The target is the molybdopterin synthase sulfur carrier subunit from an unclassified Novosphingobium.

Target sequence: MPRAILLPPFSVEFFAGRELVEAPGATIFALVRALDGMAPGFAEAAEARAAIAVNGQVVGDWTTRLEPSDEVLFVPKVAGG

Starting antibody Fv, numbered sequentially along each chain: VH: EVKLLESGGGLVQPGGSLKLSCAASGFTLSSSYMNWVRQAPGKGLEWIGEIISEYGNTNYTPSLKDKFIISRDNAKNTLYLQMIKVRSEDTALYYCVRDDIYDDALDSWGQGTLVTVSA VL: QAVVTQESALTTSPGETVTLTCRSSTGAPLGRHSANWVQEKPDHLFTGLIGGTDYRIPGVPARFSGSLIGDKAALTITGAQTEDEAIYFCALFFIIYSVFGGGTKLTVL

Structure prediction before any mutation:
């Protein structure tokens, strides 16, 4: 399963401070949807407030395919910029 | 073999209620997302809502939120749709549809159960 | 309040390549949708074809493929066959809700 790396505030708000979460998904979309199932409200928060990187590379396209070894980083967007 | 069998459709009066069932076999309901979709006579498909079967969370088409309640019983491998205060425009075939959590695929469709709302 | 738009009808011939398209009226960012394609044959026989935008569901013939083209999801039938005459629905998934398009009637002559 891909691994979600959740920086604050996401880890604190949704996963009790846990920063590494494994969840199913063949795409970023599917992964976010699975994480939302675990923590309702996460998907809306990620869409509004997260930048996403797959193995260190920023990706805007949520149809991007994931491999089981992939690390998906959720980084908060900076307000105003 | 994955199979979905809807039941509980029939004739219902306006303002009445009805609970539809979908018996799932060939897979464990808790390992999937499940959807209700309807097709009114001569119309296209309308997504009603979904349930994340493991956790029980539901999402609905916003305009339909107060008309339907989706639930499931994982021990019975059964999905439900509660219809509330039905109206004539709720006349349709109602389908349960499996949604693969890995690929977001509507990969299994039931045959549908007909609900007819008539005075 | 997304409305999902598809061609109402397309005509093709056996052996031709045909592409059906699907787009959101809200202009939601491409790549934030997950697209599904579903085939309807008489009477109300529904078969899933494509999920996750480009994932062919097991058992679906290889002539069916899904993709993104510009701001649209697309279903391509490479080498259409007479049995492909059907109505094709797309559904766009917006994480917490989904919307079906109006369907495309494909005629194969």
């Amino acid at each position: 399963m891909p691994r979600a790396i959740l920086l604050p505030p996401f880890s604190v708000e949704f996963f009790a401070g846990r920063e590494l979460v494994e969840a199913p998904g063949a795409t970023i979309f599917a992964l976010v949807r699975a994480l939302d199932g675990m923590a309702p409200g996460f998907a809306e928060a990620a869409e509004a407030r997260a930048a996403i990187a797959v193995n260190g590379q920023v990706v805007g396209d949520w149809t991007t395919r994931l491999e089981p070894s992939d690390e998906v980083l959720f980084v908060p967007k900076v307000a105003g910029g | 073999e994955v199979k979905l069998l809807e039941s509980g459709g029939g004739l219902v009066q306006p303002g009445g209620s009805l609970k539809l069932s979908c018996a799932a076999s060939g897979f464990t309901l808790s390992s999937s997302y499940m959807n209700w979709v309807r097709q009114a006579p001569g119309k296209g498909l309308e997504w009603i809502g979904e349930i994340i079967s493991e956790y029980g969370n539901t999402n609905y088409t916003p305009s339909l939120k107060d008309k339907f309640i989706i639930s499931r019983d994982n021990a019975k491998n059964t999905l439900y749709l509660q219809m509330i205060k039905v109206r004539s425009e709720d006349t349709a075939l109602y389908y349960c549809v499996r949604d693969d959590i890995y690929d977001d695929a509507l990969d299994s469709w039931g045959q549908g159960t007909l609900v007819t709302v008539s005075a | 309040q997304a409305v999902v738009t598809q061609e109402s009808a397309l005509t093709t011939s056996p052996g031709e390549t045909v592409t059906l398209t699907c787009r959101s009226s809200t202009g939601a960012p491409l790549g934030r949708h997950s697209a599904n394609w579903v085939q309807e044959k008489p009477d109300h026989l529904f078969t899933g074809l494509i999920g996750g935008t480009d994932y062919r569901i097991p058992g679906v013939p290889a002539r069916f493929s899904g993709s993104l083209i510009g701001d649209k999801a697309a279903l391509t039938i490479t080498g259409a066959q007479t049995e492909d005459e059907a109505i094709y629905f797309c559904a766009l998934f917006f994480i917490i809700y989904s919307v079906f398009g109006g369907g495309t009637k494909l005629t194969v002559l």

All structures and binding outcomes here are computed predictions, and none comes from an assay.

The first mutant is LC G52W, in CDR-L2, where the glycine backbone hydrogen-bonds to target R65. (Antibody residues carry HC or LC; the others are the target's.) Against the starting design, our first incumbent, it loses heavily on predicted affinity. The tryptophan lies against T27, but the hydrogen bond goes, as does the salt bridge from HC D103 to R65. The bulky ring probably disrupts the arrangement around that arginine.

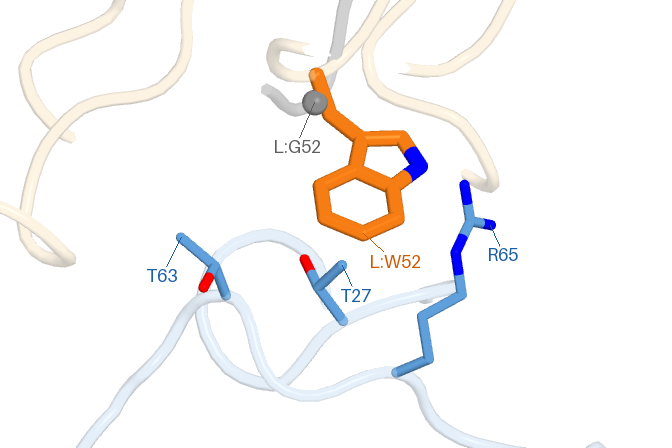
LC G52W near target T27, T63 and R65, with the old side chain gray, the new one orange and target residues blue. Here and below, any dashes link polar atoms that lie close in one sampled model; a bond that most other predictions lack is treated as absent in the text.

Next come HC Y33F, HC D104G and LC S34G together. HC Y33 rests on R33, HC D104 salt-bridges R33 and contacts F29 and A30, and LC S34 touches F29. By the model's reckoning, this is a much weaker binder than the incumbent. No reliable pose emerges, so there are no new contacts to read. Removing so much around F29 and R33 at once is a plausible cause.

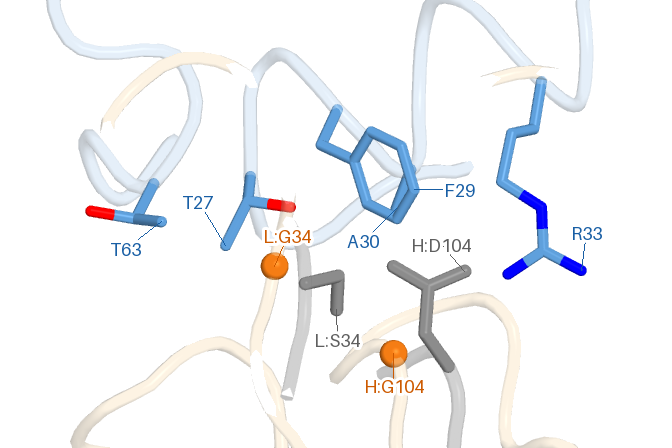
HC D104G and LC S34G with target T27, F29, A30, R33 and T63.

LC G52P returns to the glycine that bonds to R65. Once it is introduced, predicted binding is weaker. Proline only grazes T27 and R65, and new contacts from LC R32 and LC Y55 don't compensate. Since tryptophan also loses, the site may need glycine's small size or backbone freedom.

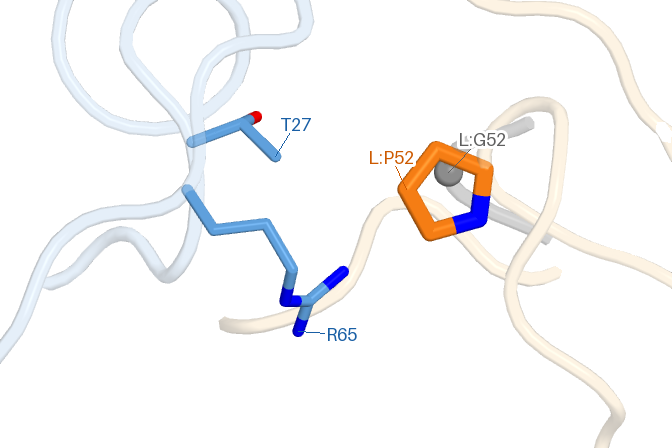
LC G52P beside target T27 and R65.

LC F93N replaces a CDR-L3 ring that sits against F29 and R33. The predicted binding outlook is positive, and this mutant becomes the incumbent. Asparagine keeps both contacts, HC Y33 gains a hydrogen bond to the R33 backbone, and LC I95 reaches D36, though the backbone bond between LC G31 and W62 drops out. A smaller, polar residue may let the neighbors settle better around R33.

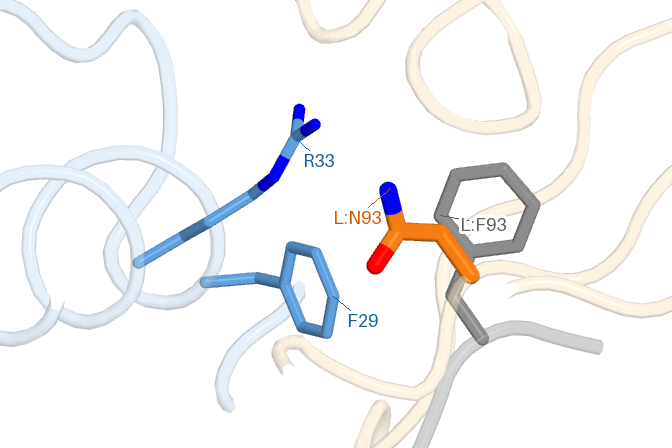
LC F93N with target F29 and R33.

HC D103E lengthens a CDR-H3 acid that now only brushes A26 and R65. It ties with the incumbent on predicted affinity and is set aside. Glutamate reaches R65 for a salt bridge, but HC Y102 stops packing on A26 and LC N93 leaves R33, which may cancel the gain.

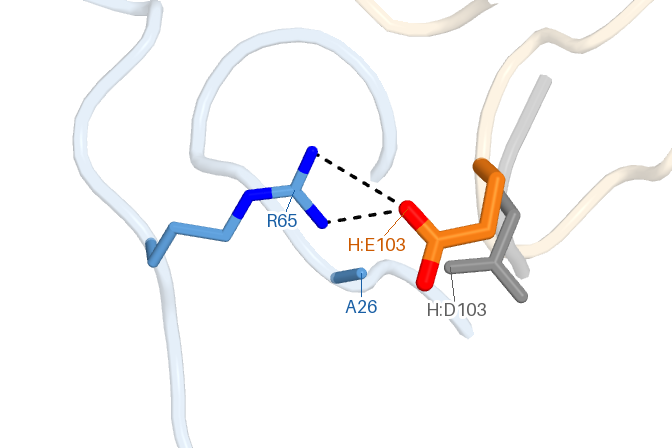
HC D103E with target A26 and R65.

The next mutant combines LC L30Y, LC Y55H, LC N93Y and LC I96L. LC N93 contacts F29 and R33, while the others skim D61, R65 and D36, respectively. The model rates it a far weaker binder. LC Y30 finds no stable partner, LC H55 stays marginal, LC Y93 keeps only F29, and LC L96 moves onto E44. A salt bridge from LC R32 to E47 also disappears. Restoring a ring at LC 93 is one suspect, but it isn't isolated.

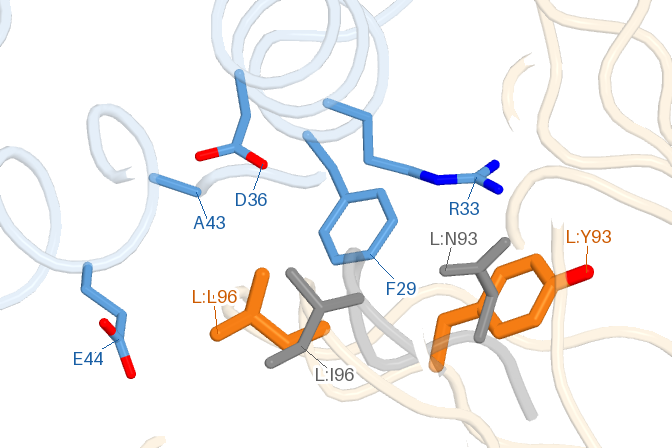
LC N93Y and LC I96L with target F29, R33, D36, A43 and E44.

HC Y102D changes a CDR-H3 tyrosine that lies along the P24–A26 loop and pairs backbone to backbone with A26. With it, predicted binding is neither tighter nor weaker, so the incumbent stays. Aspartate retains the pairing and trades the ring's packing for a hydrogen bond to the G25 backbone. The ring appears dispensable.

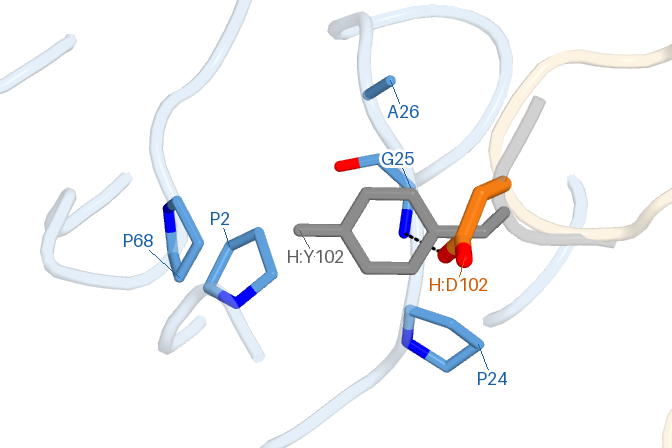
HC Y102D with target P2, P24, G25, A26 and P68.

LC I95F enlarges a CDR-L3 residue nestled against F29, R33, D36 and A43. The computed outlook for binding is neutral, and isoleucine stays. The ring gives up D36 and adds V32, E47 and W62, while LC R32 loses its salt bridge to E47. The extra packing may just pay for that loss.

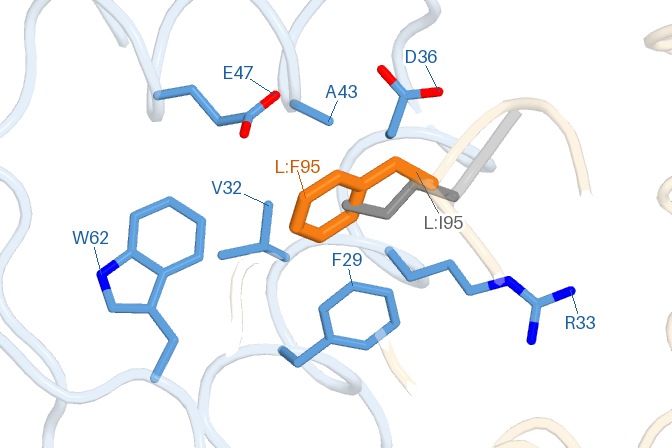
LC I95F among target F29, V32, R33, D36, A43, E47 and W62.

Now take HC D99E, HC I101Y and LC H33L. The original residues salt-bridge R33, rest on P24 and graze F29, respectively. Predicted affinity ties with the incumbent's, and none is kept. Glutamate preserves the bridge, tyrosine still covers P24, and leucine hardly reaches F29 or T63. Each does roughly its predecessor's job, which may explain the tie.

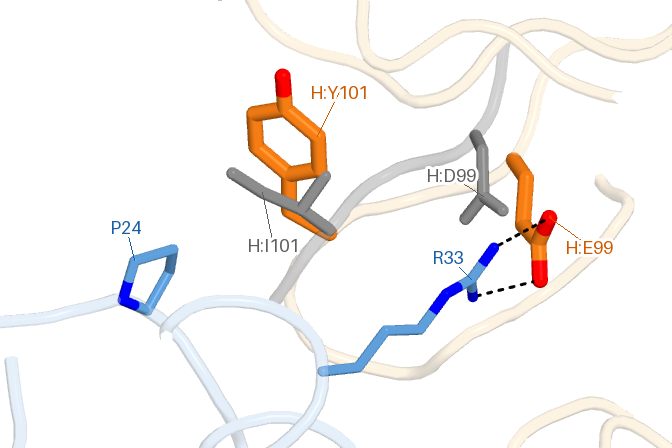
HC I101Y and HC D99E with target P24 and R33.

HC Y102E arrives with LC R32K, LC H33K and LC S34A in CDR-L1. Beforehand, HC Y102 lines P24–A26, and LC R32 salt-bridges E47, contacts W62 and bonds to the G60 backbone. LC H33 grazes F29 and LC S34 packs against it. By the model's reckoning this is a stronger binder, and it takes over as incumbent.

HC E102 keeps the A26 pairing and adds hydrogen bonds to the G25 and A26 backbone. LC K33 takes over the E47 bridge, LC K32 lies on E47 and W62 despite the like charge of nearby K77, and LC A34 stays on F29. The new polar contacts could explain the gain, though the credit can't be divided.

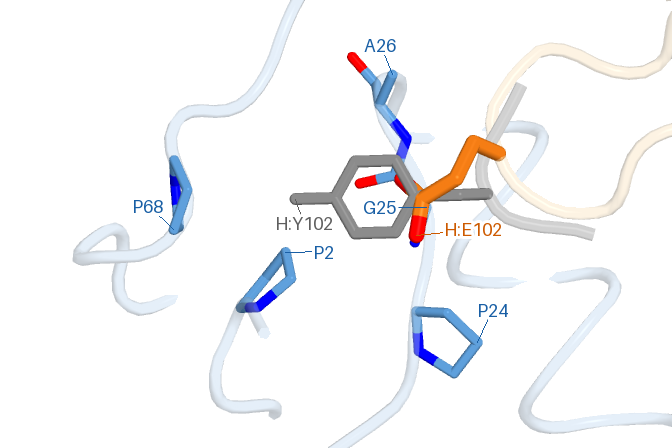
HC Y102E with target P2, P24, G25, A26 and P68.

HC I101V trims the side chain resting on P24. The change leaves predicted binding about where it was and isn't adopted. Valine still reaches the proline, so the extra carbon seems unnecessary.

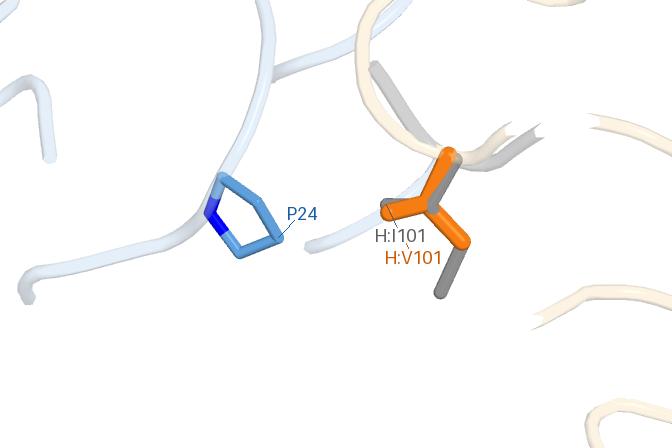
HC I101V beside target P24.

HC N57D, HC D104F and LC N93Q come next. HC N57 lightly touches G37 and P40, HC D104 bridges to R33 while contacting F29 and A30, and LC N93 sits on F29. The predicted outlook is strongly negative. HC D57 remains peripheral and LC Q93 contacts F29 and R33, but HC F104 scarcely meets either. Losing this acid's salt bridge is the likeliest cause, although the LC K33 bridge to E47 goes too.

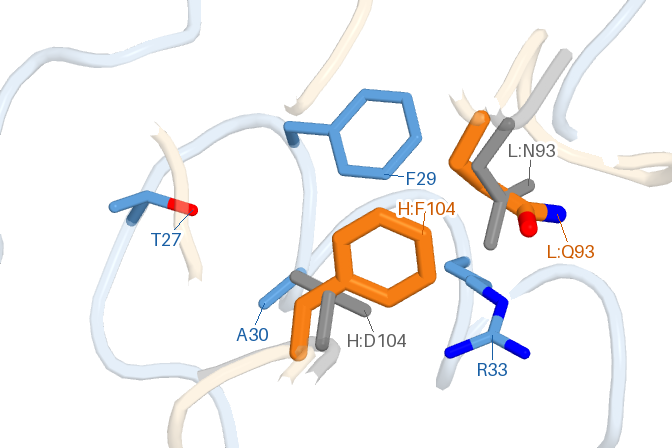
HC D104F and LC N93Q with target T27, F29, A30 and R33.

LC I95F is tried again on the current incumbent, whose isoleucine touches F29, V32, R33, D36 and A43. This time it loses badly on predicted affinity. The ring swaps D36 for W62, and both LC K32 and LC K33 lose their hold on E47. Unlike before, the phenylalanine doesn't pick up E47 itself, which may be part of the difference. A mutation tolerated in one background can be costly in another.

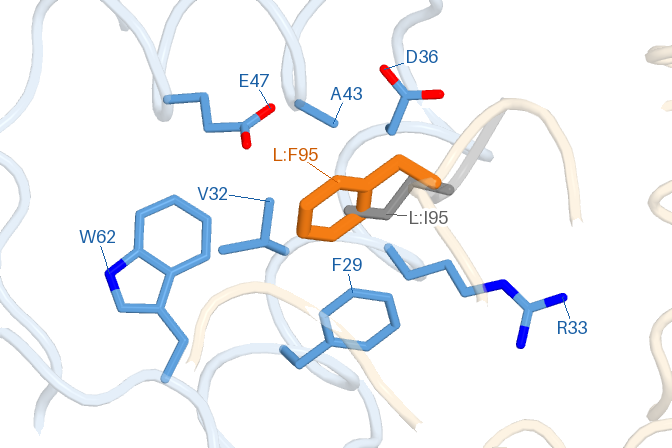
LC I95F with target F29, V32, R33, D36, A43, E47 and W62.

Next are HC D103E, LC G31R and LC I96T. In this incumbent, HC D103 salt-bridges R65, LC G31 pairs with the W62 backbone, and LC I96 brushes D36. The model makes this mutant the stronger binder, and all three mutations carry forward. The bridge and pairing survive, threonine remains marginal, and LC R31 adds packing on D61. An arginine beside that acid is a plausible source of the gain, especially as HC D103E alone tied earlier, but it is never tested by itself.

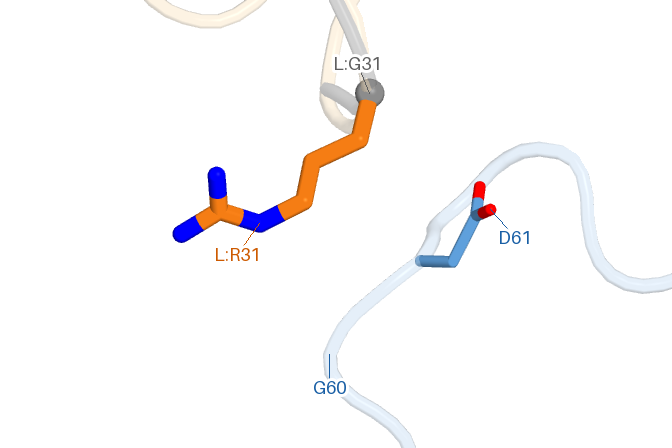
LC G31R with target G60 and D61.

HC E102T replaces the glutamate that bonds to the G25 and A26 backbone. Predicted binding ends up neither tighter nor weaker, and glutamate stays. Threonine loses the side-chain bonds but packs on A26 and keeps the backbone pairing. Every residue tried here keeps that pairing, suggesting it matters more than the side chain.

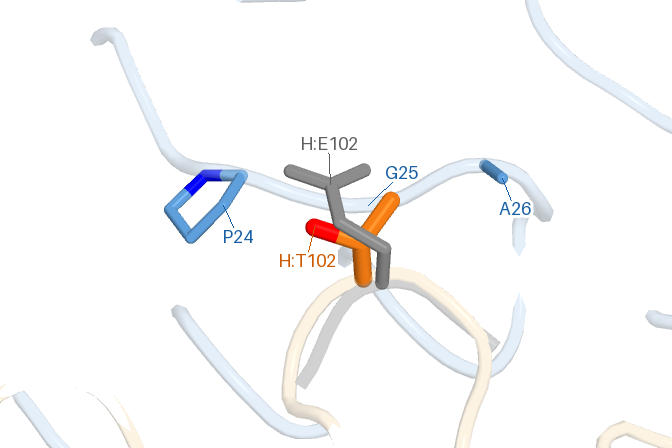
HC E102T with target P24, G25 and A26.

Another mutant brings HC Y33L, HC D104R, LC K32T and LC I95S. HC Y33 and HC D104 both engage R33, LC K32 lies on E47 and W62, and LC I95 spans F29, V32, R33, D36 and A43. Binding is predicted to be much weaker than the incumbent's. HC L33 has no lasting contact, HC R104 puts a positive charge beside R33, and HC D99 loses its bridge to it. LC T32 and LC S95 both hydrogen-bond to E47, but the serine abandons F29 and V32. Charge repulsion and lost hydrophobic packing probably both contribute.

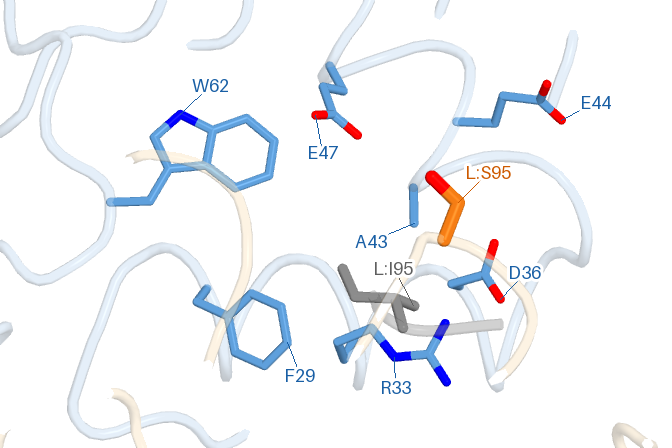
LC I95S with target F29, R33, D36, A43, E44, E47 and W62.

HC I101L reshapes the residue on P24. It ties with the incumbent on modelled affinity and is dropped. Leucine only skims P24, G25 and A30, so close packing here seems to add little.

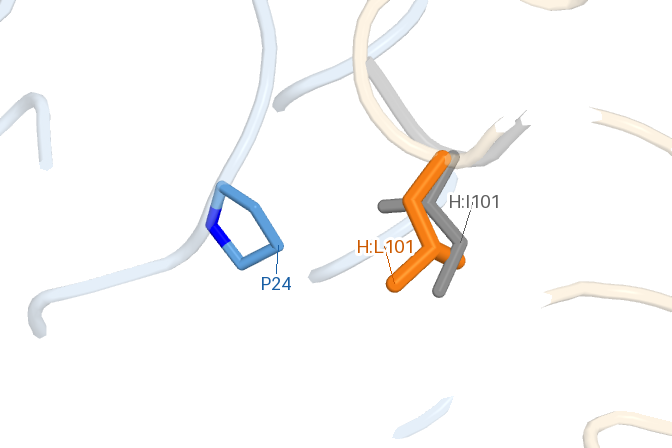
HC I101L near target P24.

HC I52V, HC D99N, LC R31Y and LC A34F go in together. HC I52 has no consistent contact, HC D99 salt-bridges R33, LC R31 contacts D61 and pairs with W62, and LC A34 sits on F29. By the model's reckoning, this is a far weaker binder. Valine reaches G37, tyrosine covers G60 and D61, and phenylalanine spreads over T27, F29 and T63, but HC N99 hardly touches R33. The added packing apparently can't offset the lost charges, and the ring at LC 34 may also crowd the site.

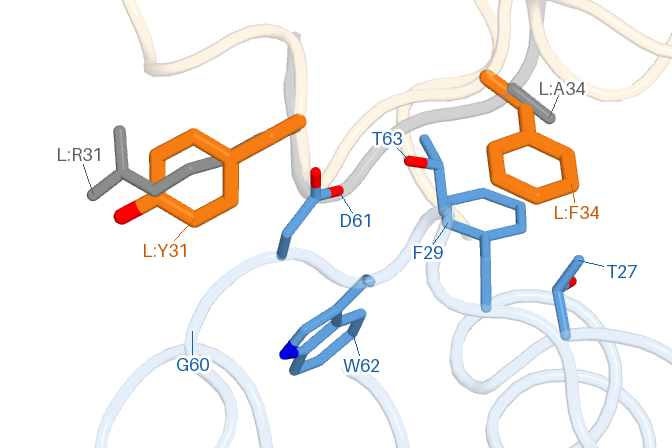
LC R31Y and LC A34F with target T27, F29, G60, D61, W62 and T63.

The best design overall carries HC Y102E and D103E with LC G31R, R32K, H33K, S34A, F93N and I96T. It is predicted to bind far better than the start, with a confidently modelled interface.

Final sequence: VH: EVKLLESGGGLVQPGGSLKLSCAASGFTLSSSYMNWVRQAPGKGLEWIGEIISEYGNTNYTPSLKDKFIISRDNAKNTLYLQMIKVRSEDTALYYCVRDDIEEDALDSWGQGTLVTVSA VL: QAVVTQESALTTSPGETVTLTCRSSTGAPLRKKAANWVQEKPDHLFTGLIGGTDYRIPGVPARFSGSLIGDKAALTITGAQTEDEAIYFCALNFITYSVFGGGTKLTVL

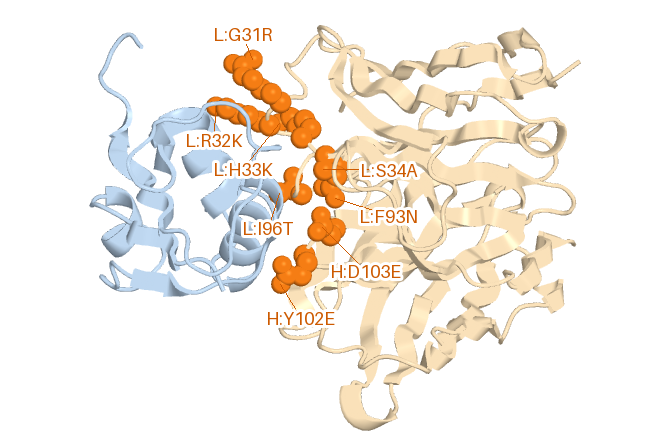
The final complex, with the target pale blue, the binder pale orange and side chains that differ from the start as orange spheres.

For this target, the predictions favor surrounding helical R33 with acids at HC 50, 99 and 104, plus tyrosine at HC 33. Every mutant that removes the acid at HC 99 or 104 fares much worse, though always alongside other mutations. Around F29 they favor modest side chains: alanine at LC 34, asparagine at LC 93 and isoleucine at LC 95.

Further out, the favored design offers acids at HC 103 and LC 54 to R65, and basic residues at LC 31–33 to the region of D61, W62 and E47. HC Y55 and HC N57 hold the area around G37. The P24–A26 loop seems to want backbone pairing from HC 102, and tolerates varied side chains there and at HC 101. The predictions argue against tryptophan or proline at LC 52, positive charge next to R33, and extra bulk near F29 that costs salt bridges elsewhere.